The target was a lysozyme inhibitor LprI-like N-terminal domain-containing protein from Methylophaga, or possibly one domain of it: MKKIISFSLFVLFSPLAQAQSLCPMTNADAMQACLDGKLQSAIDEMVSDLTIIKQRHAENDALLKSLELSQQTWDAYRKTQCLNVYQTWQNNAQQQAVTASCAIELTRQRNQFLQDYYLK

The starting binder was a 123-residue nanobody: EVQLVESGGGLVQPGGSLRLSCAASGFFDIFFLAIGWVRRAPGKGEELVAYIEVLKGKTWYADSVKGRFTISADISKNTAYLQMNSLRVEDTAVYYCARVILTVGGRLTLRYWGQGTLVTVSS

The two are predicted to dock like this:
Amino acid sequence: MKKIISFSLFVLFSPLAQAQSLCPMTNADAMQACLDGKLQSAIDEMVSDLTIIKQRHAENDALLKSLELSQQTWDAYRKTQCLNVYQTWQNNAQQQAVTASCAIELTRQRNQFLQDYYLK
Amino acid sequence: EVQLVESGGGLVQPGGSLRLSCAASGFFDIFFLAIGWVRRAPGKGEELVAYIEVLKGKTWYADSVKGRFTISADISKNTAYLQMNSLRVEDTAVYYCARVILTVGGRLTLRYWGQGTLVTVSS
């Protein structure tokens, strides 16, 4: 009696898959230019939301100081985390795209948090 | 706030050297970005002088400065540099650093211009 072995398809989600979803180009230079623009857009959205939050709470100096500190701490986290990603992908042709994807993802996550908890 | 602050300008004789610095501050990390230098000479428009894609380490130079100027970045200091050697009178300009956005199709957009630093090359 032969056992039927079922092969499950494992779908691996990776930072490269995110980069290709954001920027579906096959040319590496075109993809990198697209990712650079996506990073700038994410930064612009975050700065815009921070500006609105600061305006809404302009009279609350303690909150503004704490918000600035939390934003500085988050930026340091993003830098070190994506530097670690960069080093982990050393000697890989996809290093640049994966590192850009790291920066974009963390910036979008930060902006989502700012929207959810400060802008309601 | 996102800020780029230029420094290192001054008066220098032809053939001399200067090193300009572009320090990024606020929520701004040059590691993920392209940073460049643009100059504006008296009575002239803007000229993109050089840029570096910090993550790749890839550089570009205008023909007018190629071989004389070197752009670099120090990620740990969040600072880009322009080493200017063999300076000429025509290099006299206000030098600005900016975020360079590389778009599909080879087009460039510049953001976050600083206040600039004056470089004067004269005998």

The site lay on the target's helices. It combined acidic residues (Asp29, Asp36, Asp44), a basic pair (Arg78, Lys79) and hydrophobic surface that included Leu39, Ile43, Leu83 and Tyr86. The nanobody met it with all three binding loops: CDR1 around target Lys79 and Leu83, CDR2 at target Asp29 and Gln96, and CDR3 along target Ala33 to Asp44. Numbering is sequential along each chain and follows no antibody scheme.

All structures and binding changes described here were predicted by computation, not observed in experiments. Each variant was made from the incumbent, the best design up to that point, and compared with it.

## Variant 1: Lys56→His + Thr103→Phe

With Lys56→His + Thr103→Phe in place, the target was predicted to be engaged far worse than by the starting design. In CDR2, Lys56 had formed a salt bridge with target Asp29 and rested against Gln96, while Thr103 in CDR3 had only grazed target Ala33. The variant could not be placed reliably. Histidine is usually uncharged and may have forfeited the bridge, but the bulky phenylalanine could also have contributed.

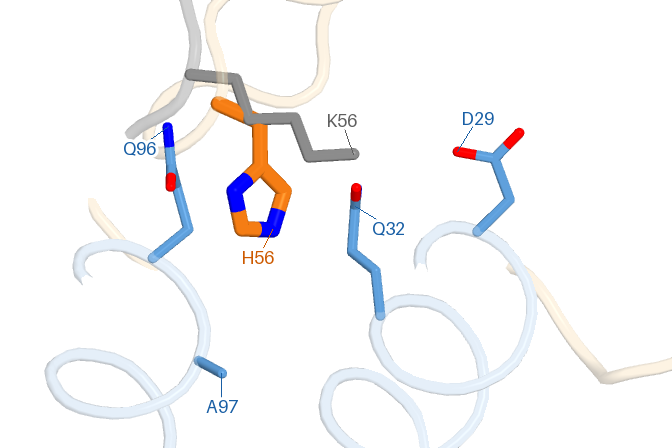
Lys56→His, with the old side chain in gray, the new one in orange, and target Asp29, Gln32 and Gln96 in blue. In every panel, a dashed line is a polar contact in that particular model; the discussion ignores those that don't recur across predictions.

## Variant 2: Val104→Tyr + Arg111→Ser

There was reason to expect that Val104→Tyr + Arg111→Ser, both in CDR3, made binding far weaker. Val104 had sat against target Ala33 and Cys34, and binder Arg111 had paired with target Asp44. No dependable bound structure emerged, so the effects of added bulk and lost charge remained uncertain.

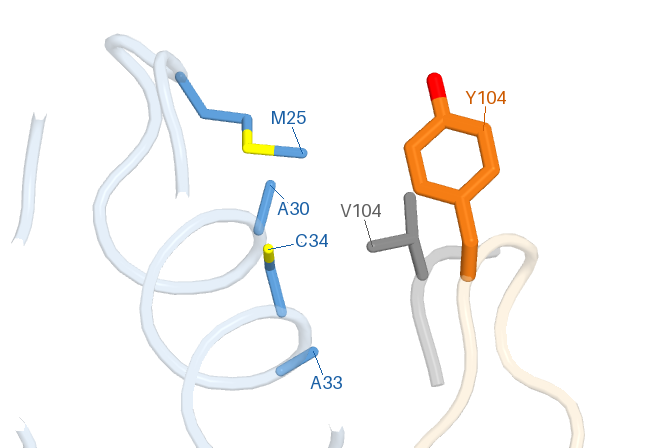
Val104→Tyr, overlaid on the incumbent's pose, near target Ala30, Ala33 and Cys34.

## Variant 3: Arg111→Tyr

For the Arg111→Tyr variant, expected binding was far weaker than the incumbent's. Its position on the target was unclear, but this time only one residue had changed. Neither tyrosine nor the earlier serine can form a salt bridge with target Asp44, which suggested that the arginine's charge mattered.

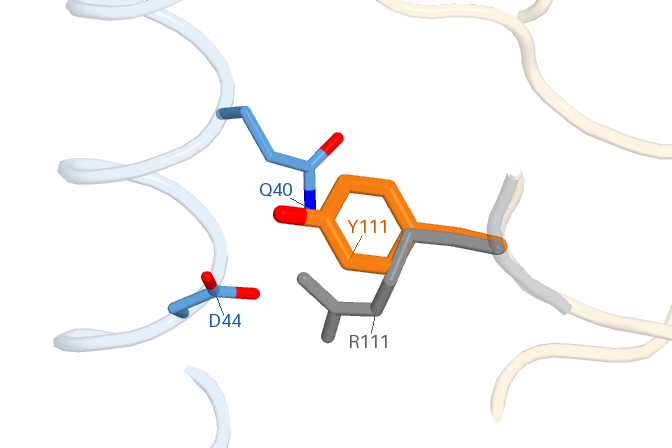
Arg111→Tyr, overlaid on the incumbent's pose, beside target Gln40 and Asp44.

## Variant 4: Leu102→Phe

With Leu102→Phe in CDR3, modelled engagement was worse than the incumbent's. Leu102 had made a backbone hydrogen bond to target Asp36. Phenylalanine offers the same backbone atoms, and the variant gave no trustworthy pose, so the contacts did not explain the decline.

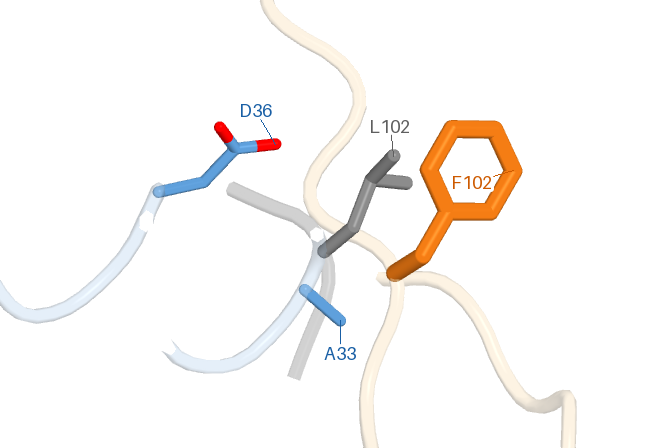
Leu102→Phe next to target Ala33 and Asp36.

## Variant 5: Lys56→Arg

There was reason to expect that Lys56→Arg made binding far stronger, and it became the incumbent. Arginine kept the salt bridge with target Asp29 and the contact with Gln96, adding packing against Asp29 and Gln32. Its broad, flat guanidinium group probably covered more surface while preserving the charge. Binder Lys58 also gained a bridge to target Asp29, and the binder's own Asp29 no longer sat close to the similarly charged target Asp75.

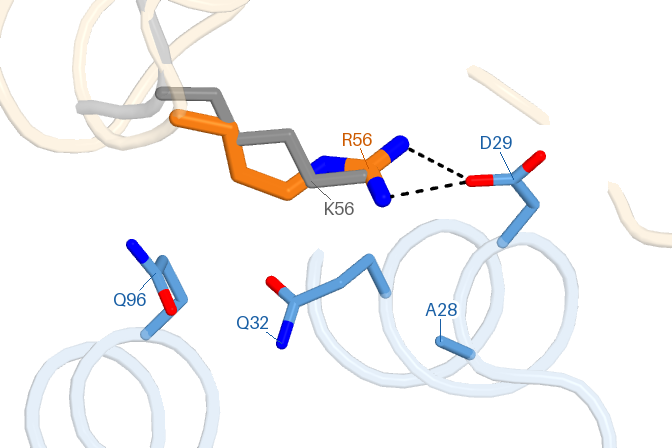
Lys56→Arg among target Asp29, Gln32 and Gln96.

## Variant 6: Leu33→Gly

For the Leu33→Gly variant, predicted binding was far weaker than the new incumbent's. This CDR1 leucine had only brushed target Asp36 and Leu39, and glycine retained a faint touch on Asp36. Elsewhere, binder Arg99 lost its bridge to target Asp36 and binder Phe32 shifted from target Lys79 to Leu39, although binder Asp29 gained a bridge to target Arg78. Glycine's flexibility and missing side chain may have unsettled the loops.

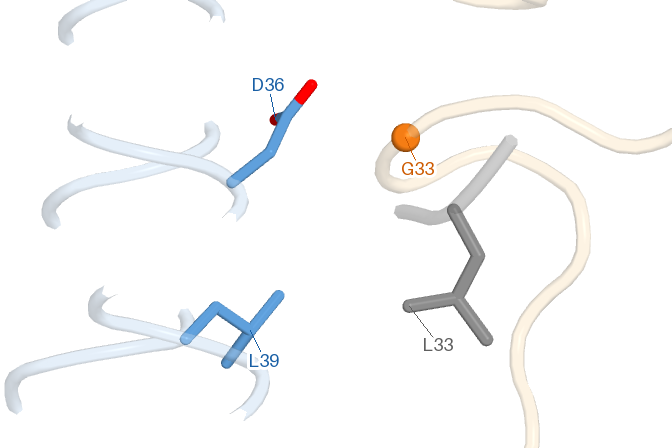
Leu33→Gly near target Asp36 and Leu39.

## Variant 7: Ile101→Leu

With Ile101→Leu in place, the target was predicted to be engaged about as well as by the incumbent. This CDR3 residue still lay against target Gln40 and now reached Asp36 too. Moving the side chain's branch point brought no clear benefit, and the incumbent stayed.

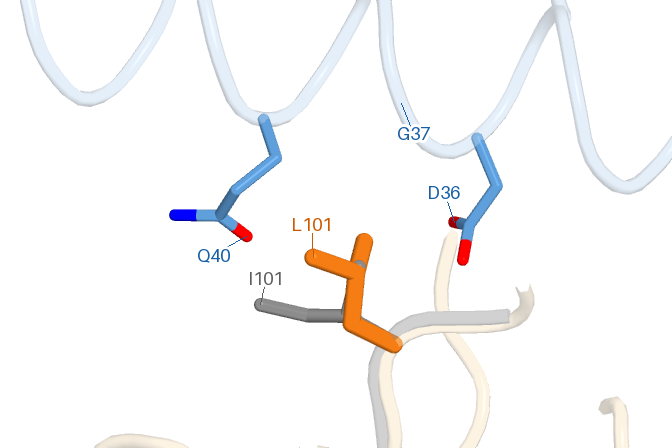
Ile101→Leu beside target Asp36, Gly37 and Gln40.

## Variant 8: Leu33→Asn + Lys58→Asn

There was reason to expect that Leu33→Asn + Lys58→Asn weakened binding greatly. The first edit put a polar group where leucine had skimmed target Asp36 and Leu39, and the second removed a charge paired with target Asp29. Either could have been responsible, and the new contacts could not be modelled with confidence.

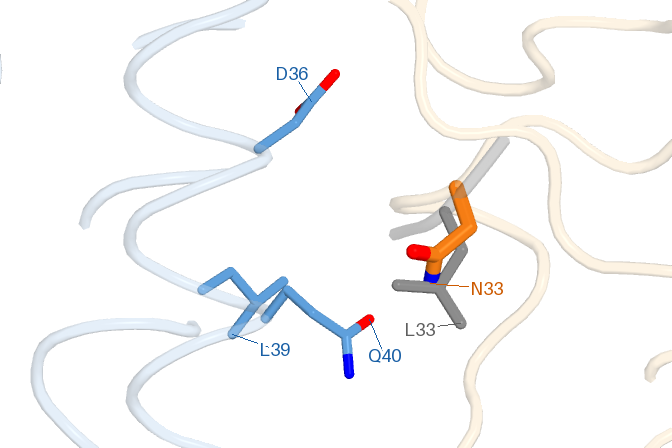
Leu33→Asn near target Asp36, Leu39 and Gln40.

## Variant 9: Phe31→Leu + Phe32→Ile

For the Phe31→Leu + Phe32→Ile variant, expected binding was stronger than the incumbent's, so both CDR1 edits were carried forward with Arg56. Leu31 preserved the packing against target Leu83 and Tyr86. Ile32 exchanged target Lys79, Cys82 and Ala103 for Leu39 and Thr99.

Binder Leu33 now settled against target Leu39, binder Asp29 bridged to target Arg78, and binder Gly26 replaced framework Ile75 in making a backbone hydrogen bond to target Lys79. Smaller hydrophobic side chains plausibly let the loop seat better, though neither edit could be credited alone.

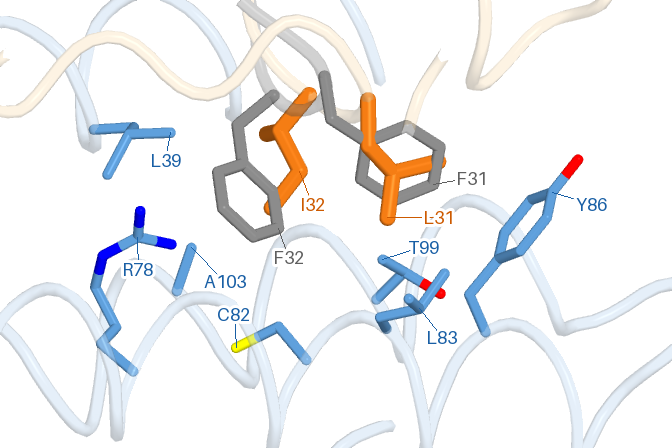
Phe31→Leu + Phe32→Ile among target Leu39, Arg78, Leu83, Tyr86 and Thr99.

## Variant 10: Leu33→Gly

With Leu33→Gly in the revised CDR1, predicted engagement was far worse than the incumbent's. Leucine had by now been packing against target Leu39 and Ile43, whereas glycine scarcely reached target Gln32 and Asp36. Lost hydrophobic contact probably added to any loosening of the loop.

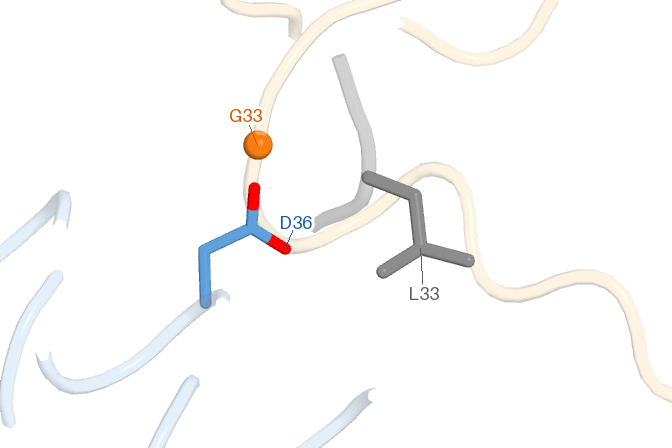
Leu33→Gly near target Asp36, with the old binder overlaid on the new pose.

## Variant 11: Arg99→Tyr

There was reason to expect that Arg99→Tyr made binding much weaker. This CDR3 arginine had supplied a salt bridge to target Asp36 and a hydrogen bond to Gln40. The variant had no reliable placement, but a rigid, neutral ring seemed unlikely to fill both roles.

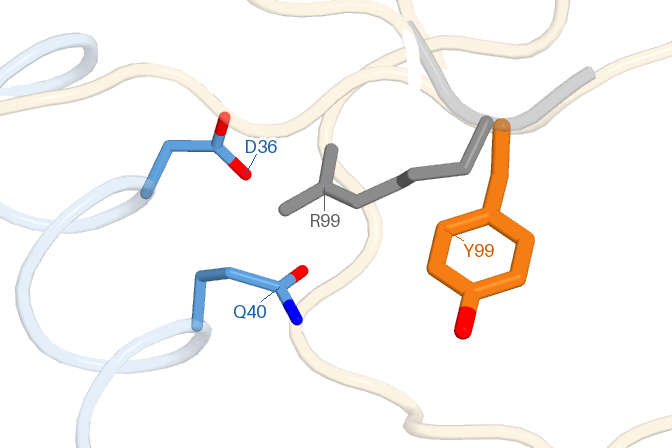
Arg99→Tyr, overlaid on the incumbent's pose, beside target Asp36 and Gln40.

## Variant 12: Ile101→Leu

For the Ile101→Leu variant, computed binding was this time stronger than the incumbent's, and the edit was kept. As before, leucine added target Asp36 to the existing contact with Gln40. Binder Phe27 also moved from target Leu50, Gln71 and Asp75 onto Ile43. The local contacts did not explain the difference from variant 7, which suggested that the benefit depended on the altered CDR1.

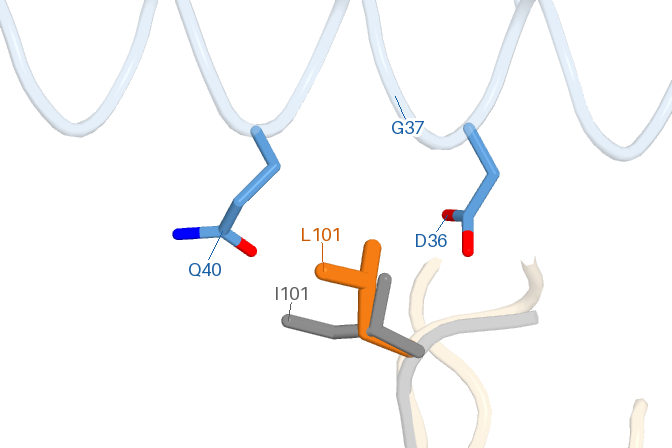
Ile101→Leu alongside target Asp36, Gly37 and Gln40.

## Variant 13: Asp29→Thr + Thr103→Val

With Asp29→Thr + Thr103→Val in the binder, the target was predicted to be engaged far worse. Binder Asp29 had lain against target Arg78 and Lys79, forming a salt bridge with the former, but threonine only grazed Arg78. Val103 lost a marginal touch on target Ala33, and binder Leu33 lost its packing on target Leu39 and Ile43. The missing charge was a plausible cause, though it was not isolated.

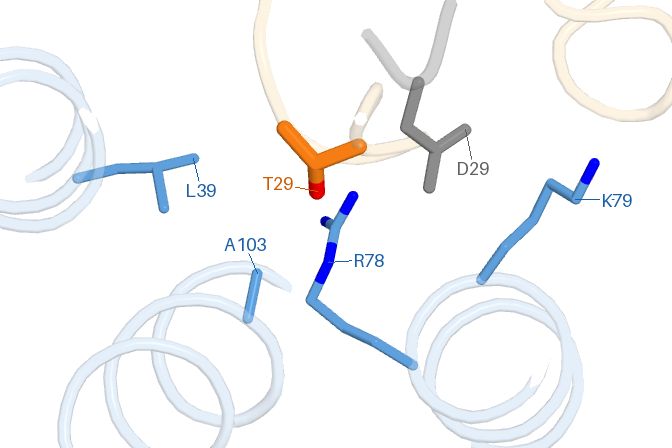
Binder Asp29→Thr near target Leu39, Arg78 and Lys79.

## Variant 14: Arg56→Asn + Lys58→Tyr

There was reason to expect that Arg56→Asn + Lys58→Tyr made binding far weaker. Both original residues had bridged to target Asp29. Asn56 retained only target Gln96, Tyr58 found no stable partner, and binder Leu102 lost its hydrogen bond to target Asp36. Removing these positive charges probably cost CDR2 an anchor.

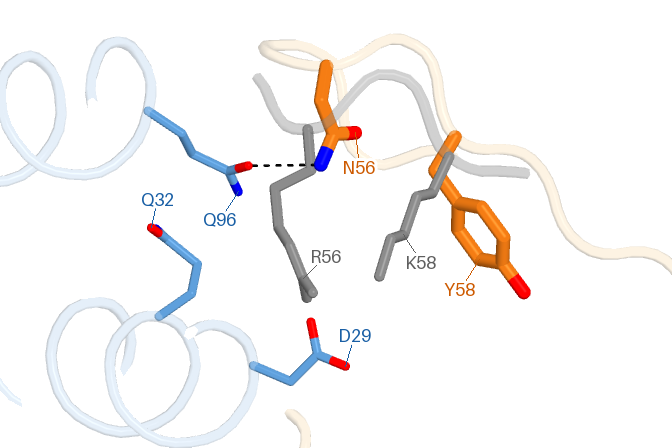
Arg56→Asn + Lys58→Tyr with target Asp29, Gln32 and Gln96.

## Variant 15: Val104→Ile

For the Val104→Ile variant, expected binding was on par with the incumbent's, and the edit was not adopted. Valine had contacted target Ala33 and Cys34, while isoleucine kept only Cys34. Binder Glu1 also came near the like charge of target Glu68. The extra carbon appeared tolerable but offered no advantage.

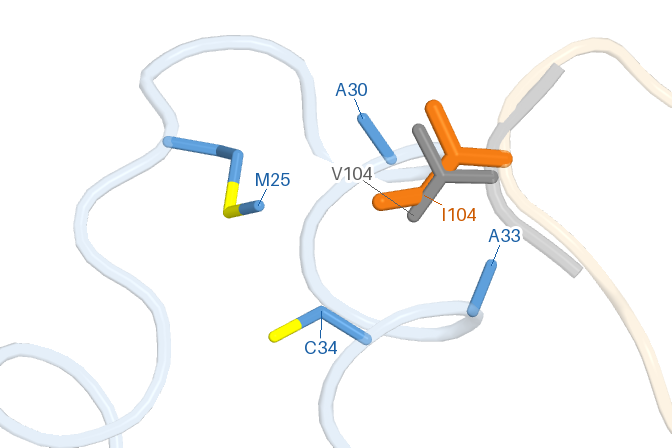
Val104→Ile near target Ala30, Ala33 and Cys34.

## Variant 16: Asp29→Tyr

With binder Asp29→Tyr in place, modelled engagement was far worse than the incumbent's. Tyrosine still leaned on target Lys79 but gave up the bridge to Arg78, and binder Leu33 again lost its hold on target Leu39 and Ile43. Together with the threonine variant, this suggested that a small acidic residue helped position CDR1.

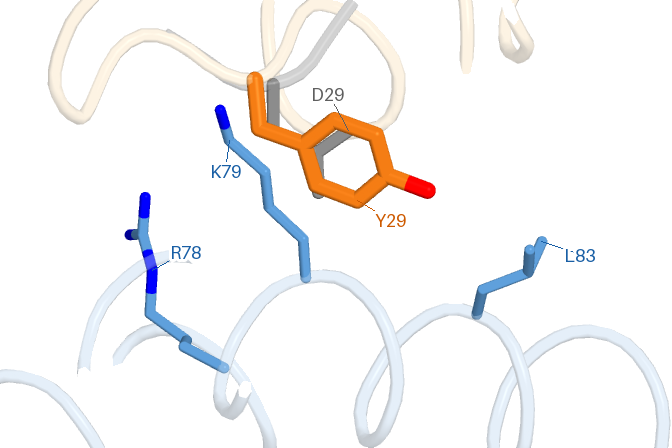
Binder Asp29→Tyr beside target Arg78, Lys79 and Leu83.

## Variant 17: Leu55→Tyr

There was reason to expect that Leu55→Tyr made binding neither appreciably stronger nor weaker, so the incumbent stood. Tyrosine kept this CDR2 position's packing against target Tyr86, Gln96 and Thr99 and added a hydrogen bond to Gln32. Binder Arg56 also gained one to target Gln96. New hydrogen bonds replace bonds to water, which may explain the lack of net gain.

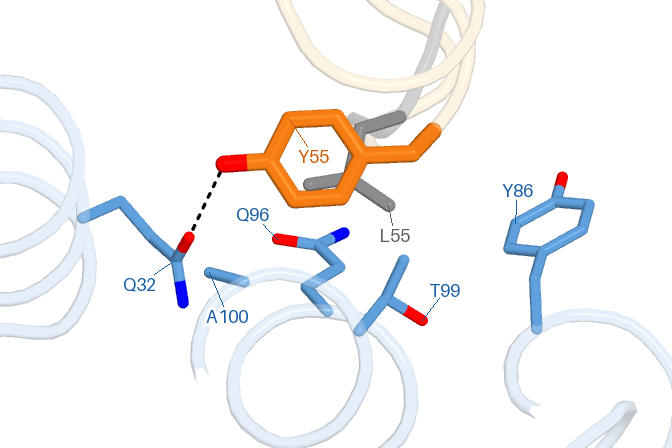
Leu55→Tyr among target Gln32, Tyr86, Gln96 and Thr99.

## The final design

The best design was variant 12, carrying Phe31→Leu + Phe32→Ile + Lys56→Arg + Ile101→Leu. It was predicted to bind far better than the starting nanobody, with a confidently modelled interface.

Its sequence was: EVQLVESGGGLVQPGGSLRLSCAASGFFDILILAIGWVRRAPGKGEELVAYIEVLRGKTWYADSVKGRFTISADISKNTAYLQMNSLRVEDTAVYYCARVLLTVGGRLTLRYWGQGTLVTVSS

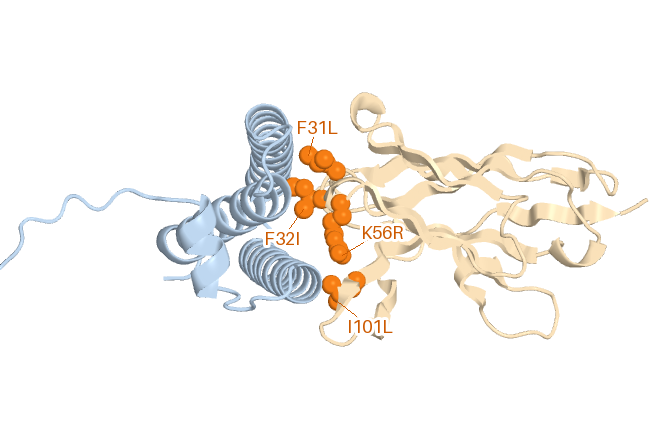
The whole final complex, with the target in pale blue, the binder in pale orange and the side chains changed from the start as orange spheres.

The predictions favored a binder that matched the target's charges: Arg56 and Lys58 facing target Asp29, Arg99 facing target Asp36, Arg111 facing target Asp44, and binder Asp29 facing target Arg78. At position 56, arginine was strongly preferred to lysine.

Between these anchors, they favored medium-sized aliphatic side chains: Leu31 on target Leu83 and Tyr86, Ile32 on target Thr99, Leu33 on target Leu39 and Ile43, and, with that CDR1, Leu101 on target Asp36 and Gln40. Binder position 55 accepted leucine or tyrosine, and 104 valine or isoleucine. The changes they argued against were neutralizing the charged anchors, trimming binder Leu33 to glycine, and enlarging binder Leu102 to phenylalanine.